Nanobody variants against a TlpA family protein disulfide reductase

The binder, a nanobody of 124 residues, covers a strand and a neighboring helix on a TlpA family protein disulfide reductase from Neolewinella litorea. This surface mixes hydrophobic and charged side chains. All structures here are computed, and so is every verdict on whether a mutation strengthens, weakens or maintains binding.

Target sequence, possibly one domain of the protein: MVFVNFWAEWCPPCLAEMPGIDRLYRDFADDERVAFLLVNVDADFRKGREWVERRGFAFPIYHLRGPLPGELEATSLPTTYVLGPAGEVLLVHRGMADYDTREFRERLDHLADEVAGAR

Starting nanobody sequence: QVQLVESGGGLVQAGGSLRLSCAASRRLFRFLNMAWFRQAPGKEREFVAKISSSGGSTTYGDSVKGRFTISRDNAEYLVYLQMDSLKPEDTAVYYCAASVYLDAPSAAEEYQYWGQGTQVTVSS

The two are predicted to dock like this:
């Protein structure tokens, strides 16, 4: 199961949610059921990488090497997905959110159980 | 893929009651925000009610507020619409819908899974 977040260094609401995403990531870092995919969409990936490194965030970041998907126009950042093992969409949020809550952690844990169980 | 099947539609006299049911596939049901929409002939699809995945939050369209109640049974993978004080204006095809969005939306285009609908007819 994959937590996917699309972000850019020029996107203030993207940056604002990063501390909460980092705390969430640290709680799930050793959980083999869940992977985190923080996808940077800046033209220059070095800016996004350096921004994350200067803040000491633990989550890995990746660079989008093609055009933005049609659903992710500039007005759609940040956008977050939770994807199942077959790429099925389990959860979507457009815009900033606080993912650093007990409620969201429980939701991720239950989703990960459901897809791992394949019942 | 989520499968939704509505039941409980039928003919009822004005002032009467019906309860609609929506059976959802067991996989992912308790993580989905659920809603009822309706469409009368020649009209646009109308939002009726929504319920959060936990069941803790419900919202109603203005035309049904106080008369309709949405609920869910996560153990049985069911969503209900209790319809009381029915009016001829409530005559429509009623659709169950599910959304993967974090918060339950009210716009039909933000729902990814739909049932085939059940007819409700309210006679005067």
């Amino acid at each position: 199961m994959v937590f996917v977040n699309f972000w850019a260094e020029w996107c203030p609401p993207c940056l604002a949610e990063m501390p909460g995403i980092d705390r969430l990531y640290r709680d799930f870092a050793d959980d083999e059921r869940v992977a985190f995919l923080l996808v940077n969409v800046d033209a220059d990936f070095r800016k996004g990488r350096e921004w994350v490194e200067r803040r000491g965030f633990a989550f890995p970041i990746y660079h989008l090497r093609g055009p933005l998907p049609g659903e992710l126009e500039a007005t759609s950042l940040p956008t977050t997905y939770v994807l199942g093992p077959a790429g099925e969409v389990l959860l979507v949020h457009r815009g900033m959110a606080d993912y650093d809550t007990r409620e969201f952690r429980e939701r991720l844990d239950h989703l990960a159980d459901e897809v791992a169980g394949a019942r | 893929q989520v499968q939704l099947v509505e039941s409980g539609g039928g003919l009822v006299q004005a002032g009467g009651s019906l309860r609609l049911s929506c059976a959802a596939s067991r996989r992912l049901f308790r993580f989905l925000n659920m809603a009822w929409f309706r469409q009368a002939p020649g009209k646009e699809r109308e939002f009726v009610a929504k319920i959060s995945s936990s069941g803790g939050s419900t919202t109603y369209g203005d035309s049904v507020k106080g008369r309709f109640t949405i609920s869910r049974d996560n153990a049985e993978y069911l969503v209900y619409l209790q319809m009381d004080s029915l009016k001829p204006e409530d005559t429509a095809v009623y659709y169950c819908a599910a959304s993967v969005y974090l918060d339950a939306p009210s716009a039909a285009e933000e729902y990814q899974y739909w049932g085939q609908g059940t007819q409700v007819t309210v006679s005067s």

Numbering is sequential along each chain and follows no antibody scheme. Initially, the binder's CDR1 loop lies against target Leu90 and the helix carrying Arg107, His110, Leu111 and Glu114, while CDR3 pairs its backbone with target Val92. Each variant makes one mutation in the running best, at first the starting design, and is compared with it.

Threonine in place of Phe31, in CDR1, gives a better predicted binder. Threonine keeps the backbone hydrogen bond to target Arg107 and the contacts with His110 and Leu111, giving up Glu114. The binder's Tyr101 also gains a backbone hydrogen bond to Arg107, so the smaller side chain may let the loops settle more favorably. This variant becomes the running best.

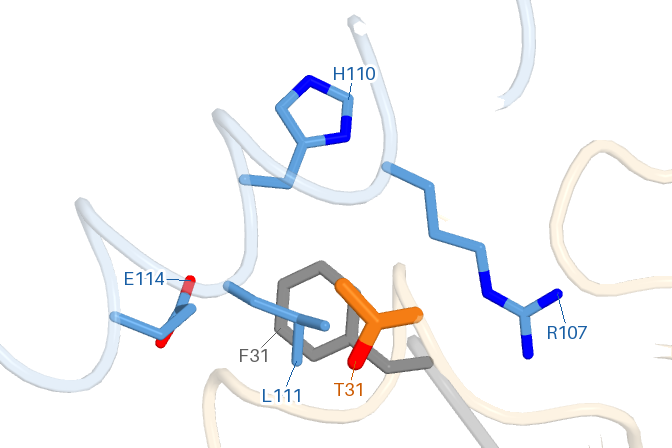
Threonine (orange) in place of Phe31 (gray), with target Arg107, His110, Leu111 and Glu114 in blue. The close-ups each come from a single predicted structure, whose polar contacts are dashed; the discussion ignores those that don't recur across predictions.

With phenylalanine in place of Leu28, also in CDR1, predicted binding is about the same. The ring retains leucine's contacts with target Leu90 and Glu114 and extends to Leu111 and Val115. The added hydrophobic contact brings no evident benefit, and Leu28 stays.

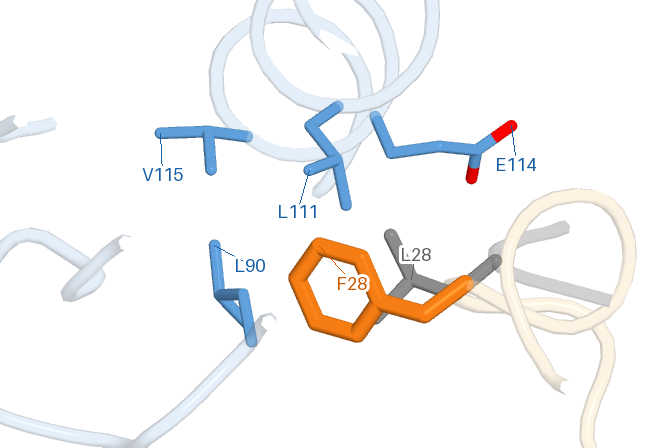
Phenylalanine in place of Leu28, with target Leu90, Leu111, Glu114 and Val115.

Lysine in place of Leu102, in CDR3, is expected to make a weaker binder. Leucine rests against target Leu91, His93 and Phe104. Lysine keeps the backbone hydrogen bonds to Val92 and Arg107 but trades Leu91 for Ala97 and Tyr99. A charge in this largely hydrophobic site probably costs more than is repaid by a new salt bridge between the binder's Arg30 and target Glu114.

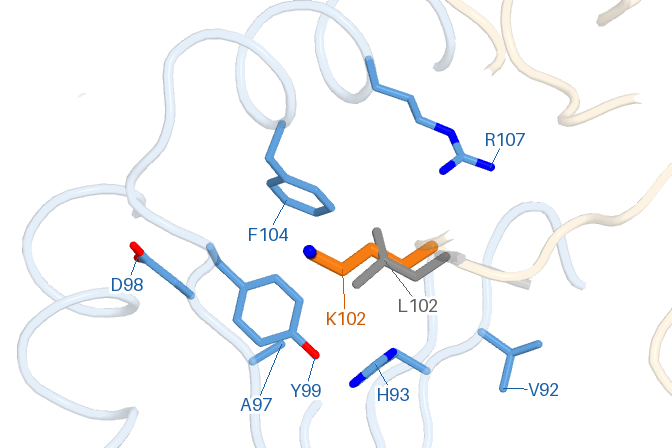
Lysine in place of Leu102, with target Val92, His93, Ala97, Tyr99, Phe104 and Arg107.

Asparagine in place of Tyr101, in CDR3, makes the nanobody more likely to bind, by the model. Tyrosine's contact with target Val92 disappears, the backbone hydrogen bond to Arg107 remains, and the binder's Arg30 now meets target His110. The backbone may matter more here than side-chain packing. Asn101 joins Thr31 in the running best.

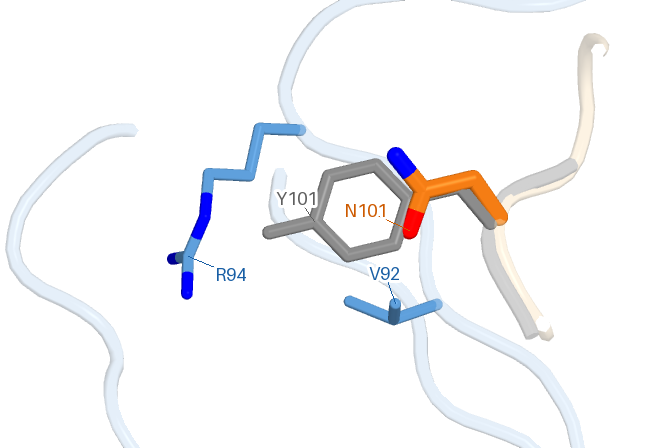
Asparagine in place of Tyr101, with target Val92 and Arg94.

Tryptophan in place of Asn33, in CDR1, yields a poorer predicted binder. Either residue only grazes target Arg107, and the binder's Arg30 loses its contact with His110. The ring adds bulk without adding interface, though the contacts say little more about the decline.

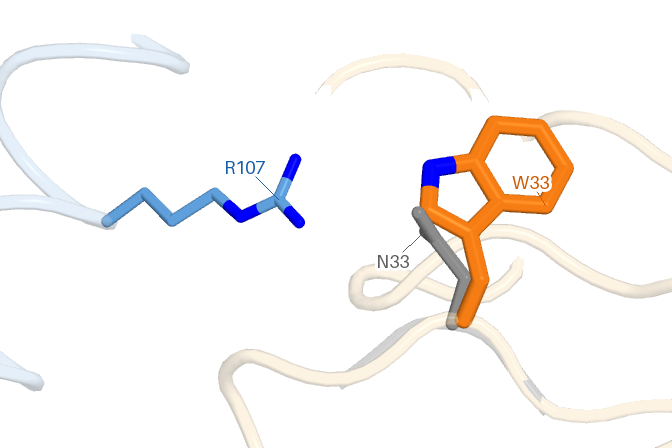
Tryptophan in place of Asn33, with target Arg107.

The variant with arginine in place of Ser53, in CDR2, is less likely to bind, by the model. Serine hardly reaches target Arg107, whereas arginine lies against it. This brings positive charges together, and their repulsion is the likely cause.

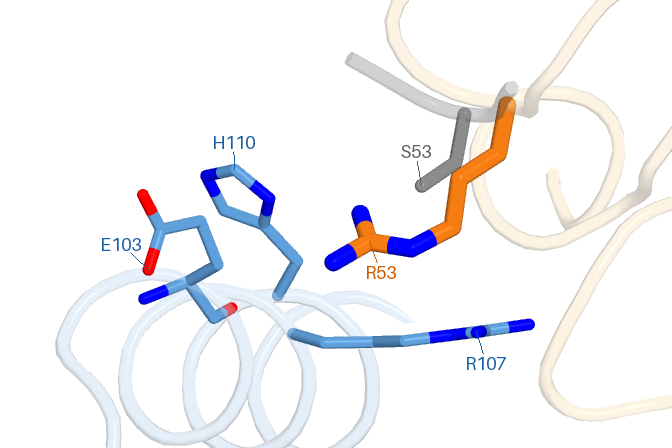
Arginine in place of Ser53, with target Glu103, Arg107 and His110.

Serine in place of Leu102 is expected to produce a much weaker binder. Serine touches target Leu91 and forms a hydrogen bond with His93, but it loses Phe104. Elsewhere, the binder's Asn101 loses its bond to Arg107 and Thr31 shifts from His110 to Glu114, with which Arg30 forms a salt bridge. The new polar contacts apparently cannot replace leucine's hydrophobic fit.

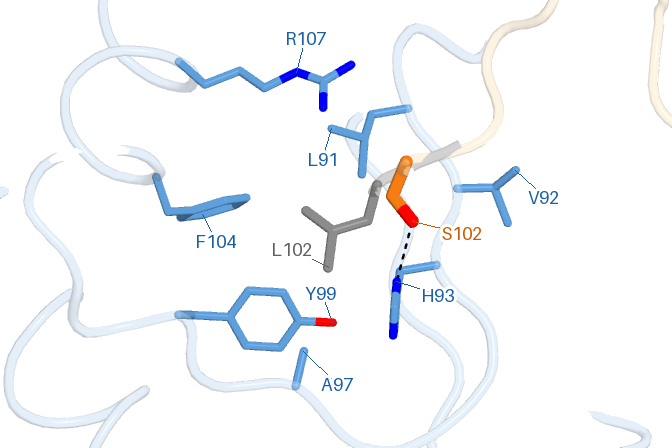
Serine in place of Leu102, with target Leu91, Val92, His93, Phe104 and Arg107.

Isoleucine in place of Thr31 gives a far poorer predicted binder. It keeps target Leu111 and picks up Leu90, but the His110 contact and the backbone hydrogen bond to Arg107 are gone. The binder's Leu28 also stops resting against Glu114. Since phenylalanine and threonine both keep the Arg107 bond, size alone is no explanation; isoleucine's particular shape may displace the loop.

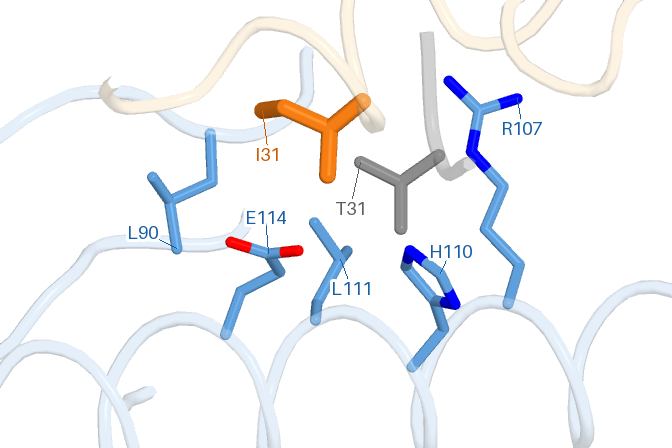
Isoleucine in place of Thr31, with target Leu90, Arg107, His110, Leu111 and Glu114.

With tryptophan in place of Val100, in CDR3, the nanobody is far less likely to bind, by the model. Valine sits against target Leu90 and pairs its backbone with Val92. The variant cannot be placed reliably on the target, so its contacts are unknown, though crowding at the strand is plausible.

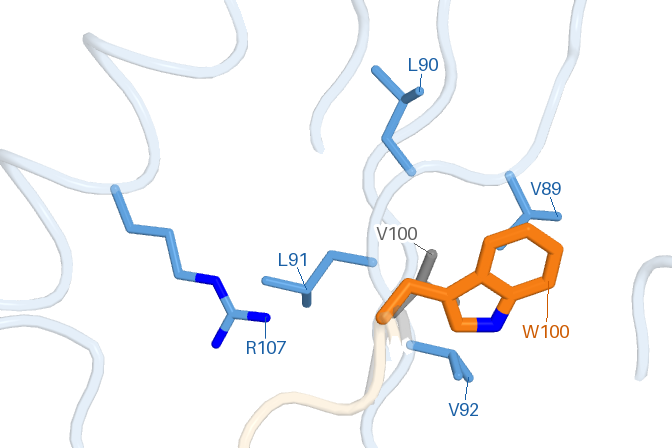
Tryptophan in place of Val100, with target Val89, Leu90, Leu91, Val92 and Arg107.

Leucine in place of Asn101 results in a poorer predicted binder. It touches target Val92, as tyrosine did, but lacks asparagine's backbone hydrogen bond to Arg107. Both larger residues fare worse than asparagine, suggesting that hydrophobic contact with Val92 is worth little from this position.

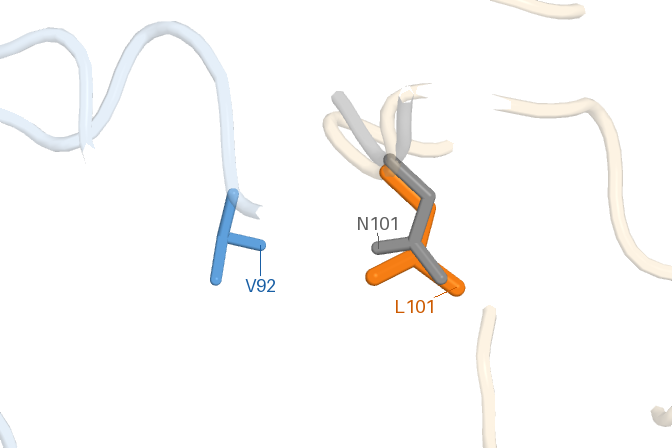
Leucine in place of Asn101, with target Val92.

Tryptophan in place of Ser53 is expected to make a much stronger binder. Where serine only brushed target Arg107, the indole lies along Glu103, Glu106, Arg107 and His110 and forms a hydrogen bond with Glu103. The binder's Thr31 also gains side-chain contact with Arg107, and Leu102 reaches target Tyr99. A broad, uncharged ring with a hydrogen-bond donor seems well suited to this charged helix face. Trp53 is carried forward into the running best.

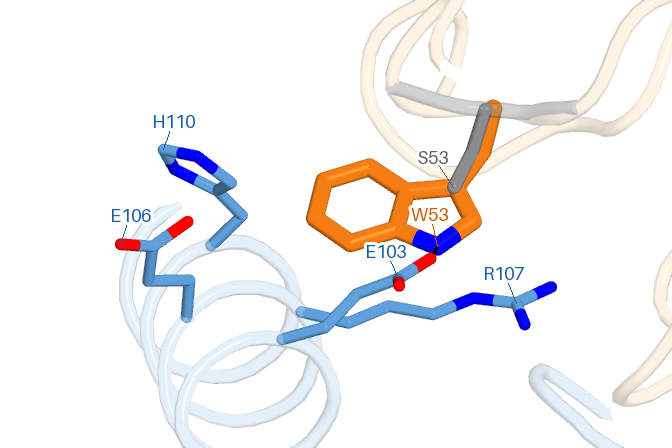
Tryptophan in place of Ser53, with target Glu103, Glu106, Arg107 and His110.

Tryptophan in place of Val100, now alongside Trp53, gives a poorer predicted binder. The backbone pairing with target Val92 holds, and the ring adds Val89 and Val92 to valine's contacts with Leu90 and Leu91. However, the binder's Thr31 no longer rests against Arg107. The extra bulk may disturb the fit at the helix.

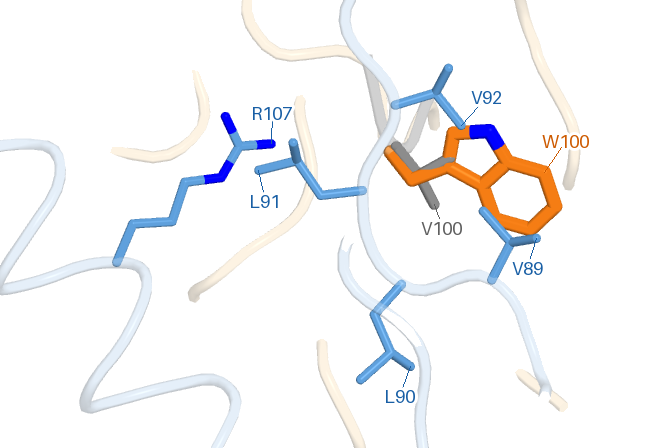
Tryptophan in place of Val100, with target Val89, Leu90, Leu91, Val92 and Arg107.

Valine in place of Leu102 leaves the nanobody much less likely to bind, by the model. The backbone hydrogen bonds and the contact with target His93 survive, but Tyr99 and Phe104 are lost, and the binder's Val100 leaves Leu91. Valine is hydrophobic, yet it appears too short to fill the site.

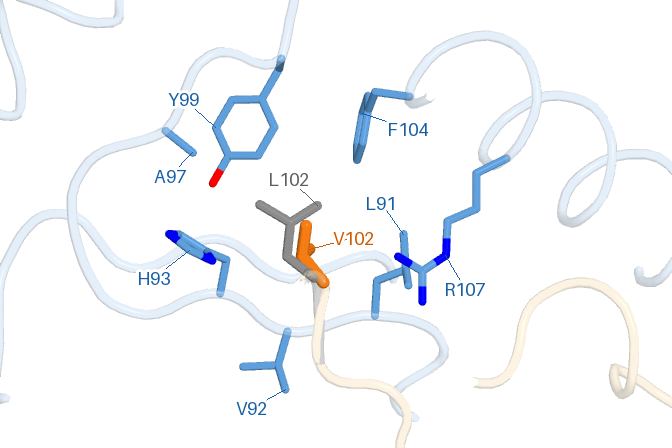
Valine in place of Leu102, with target Leu91, Val92, His93, Tyr99, Phe104 and Arg107.

Phenylalanine in place of Arg27, in CDR1, is expected to bind about as well as the running best. Arginine's hydrogen bond to the backbone of target Glu114 gives way to glancing contact with Glu114 and Ala118. That bond seems to contribute little, and Arg27 is retained.

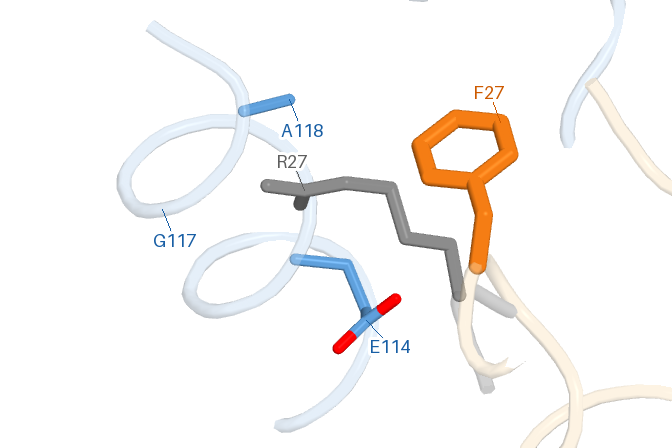
Phenylalanine in place of Arg27, with target Glu114, Gly117 and Ala118.

Histidine in place of Trp53 makes a poorer predicted binder. The smaller ring keeps target Arg107 but loses Glu106, His110 and Glu103, including the hydrogen bond. Although the binder's Leu102 regains target Leu91, the result suggests that aromatic character is insufficient without tryptophan's reach.

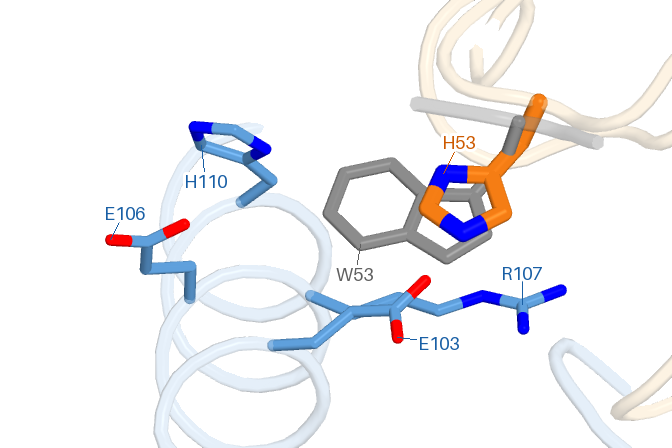
Histidine in place of Trp53, with target Glu103, Glu106, Arg107 and His110.

Asparagine in place of Ser54, in CDR2, leaves predicted binding essentially unchanged. Both residues sit at the fringe of target Glu103, and the binder's Leu102 loses its contact with Tyr99 at no apparent cost. Ser54 stays.

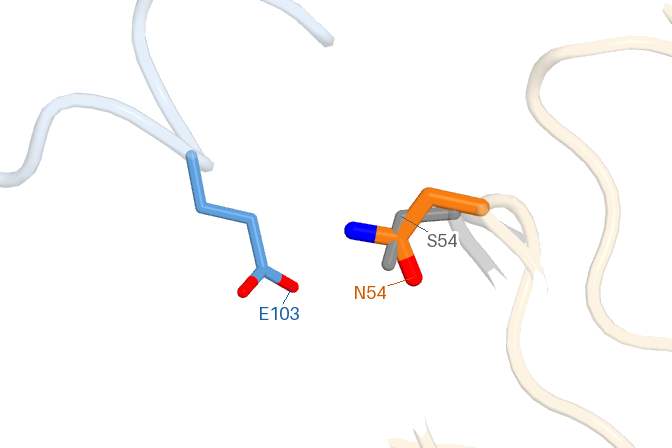
Asparagine in place of Ser54, with target Glu103.

The best design overall carries threonine in place of Phe31, tryptophan in place of Ser53 and asparagine in place of Tyr101. It is a far better predicted binder than the starting nanobody, and its interface is modelled with confidence.

Final nanobody sequence: QVQLVESGGGLVQAGGSLRLSCAASRRLFRTLNMAWFRQAPGKEREFVAKISWSGGSTTYGDSVKGRFTISRDNAEYLVYLQMDSLKPEDTAVYYCAASVNLDAPSAAEEYQYWGQGTQVTVSS

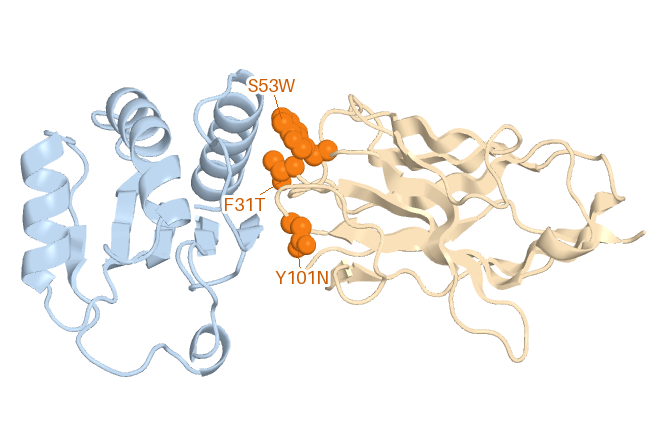
The final complex, with the target pale blue, the binder pale orange and the side chains that differ from the start as orange spheres.

On the target's helix, the predictions favor tryptophan at binder position 53, spanning Glu103 to His110, and a small, polar threonine at 31, beside His110 and Leu111. On the strand, they favor a compact valine at 100 and leucine at 102, both paired through the backbone with target Val92, with the leucine reaching Phe104. Between them, a small, polar asparagine does best at 101. Backbone hydrogen bonds from binder positions 31, 101 and 102 converge on target Arg107 and appear worth preserving, while positions 27, 28 and 54 tolerate the mutations tried. The predictions disfavor positive charge at 53, short or charged side chains at 102, isoleucine at 31, larger hydrophobic residues at 101, and tryptophan at 33 or 100.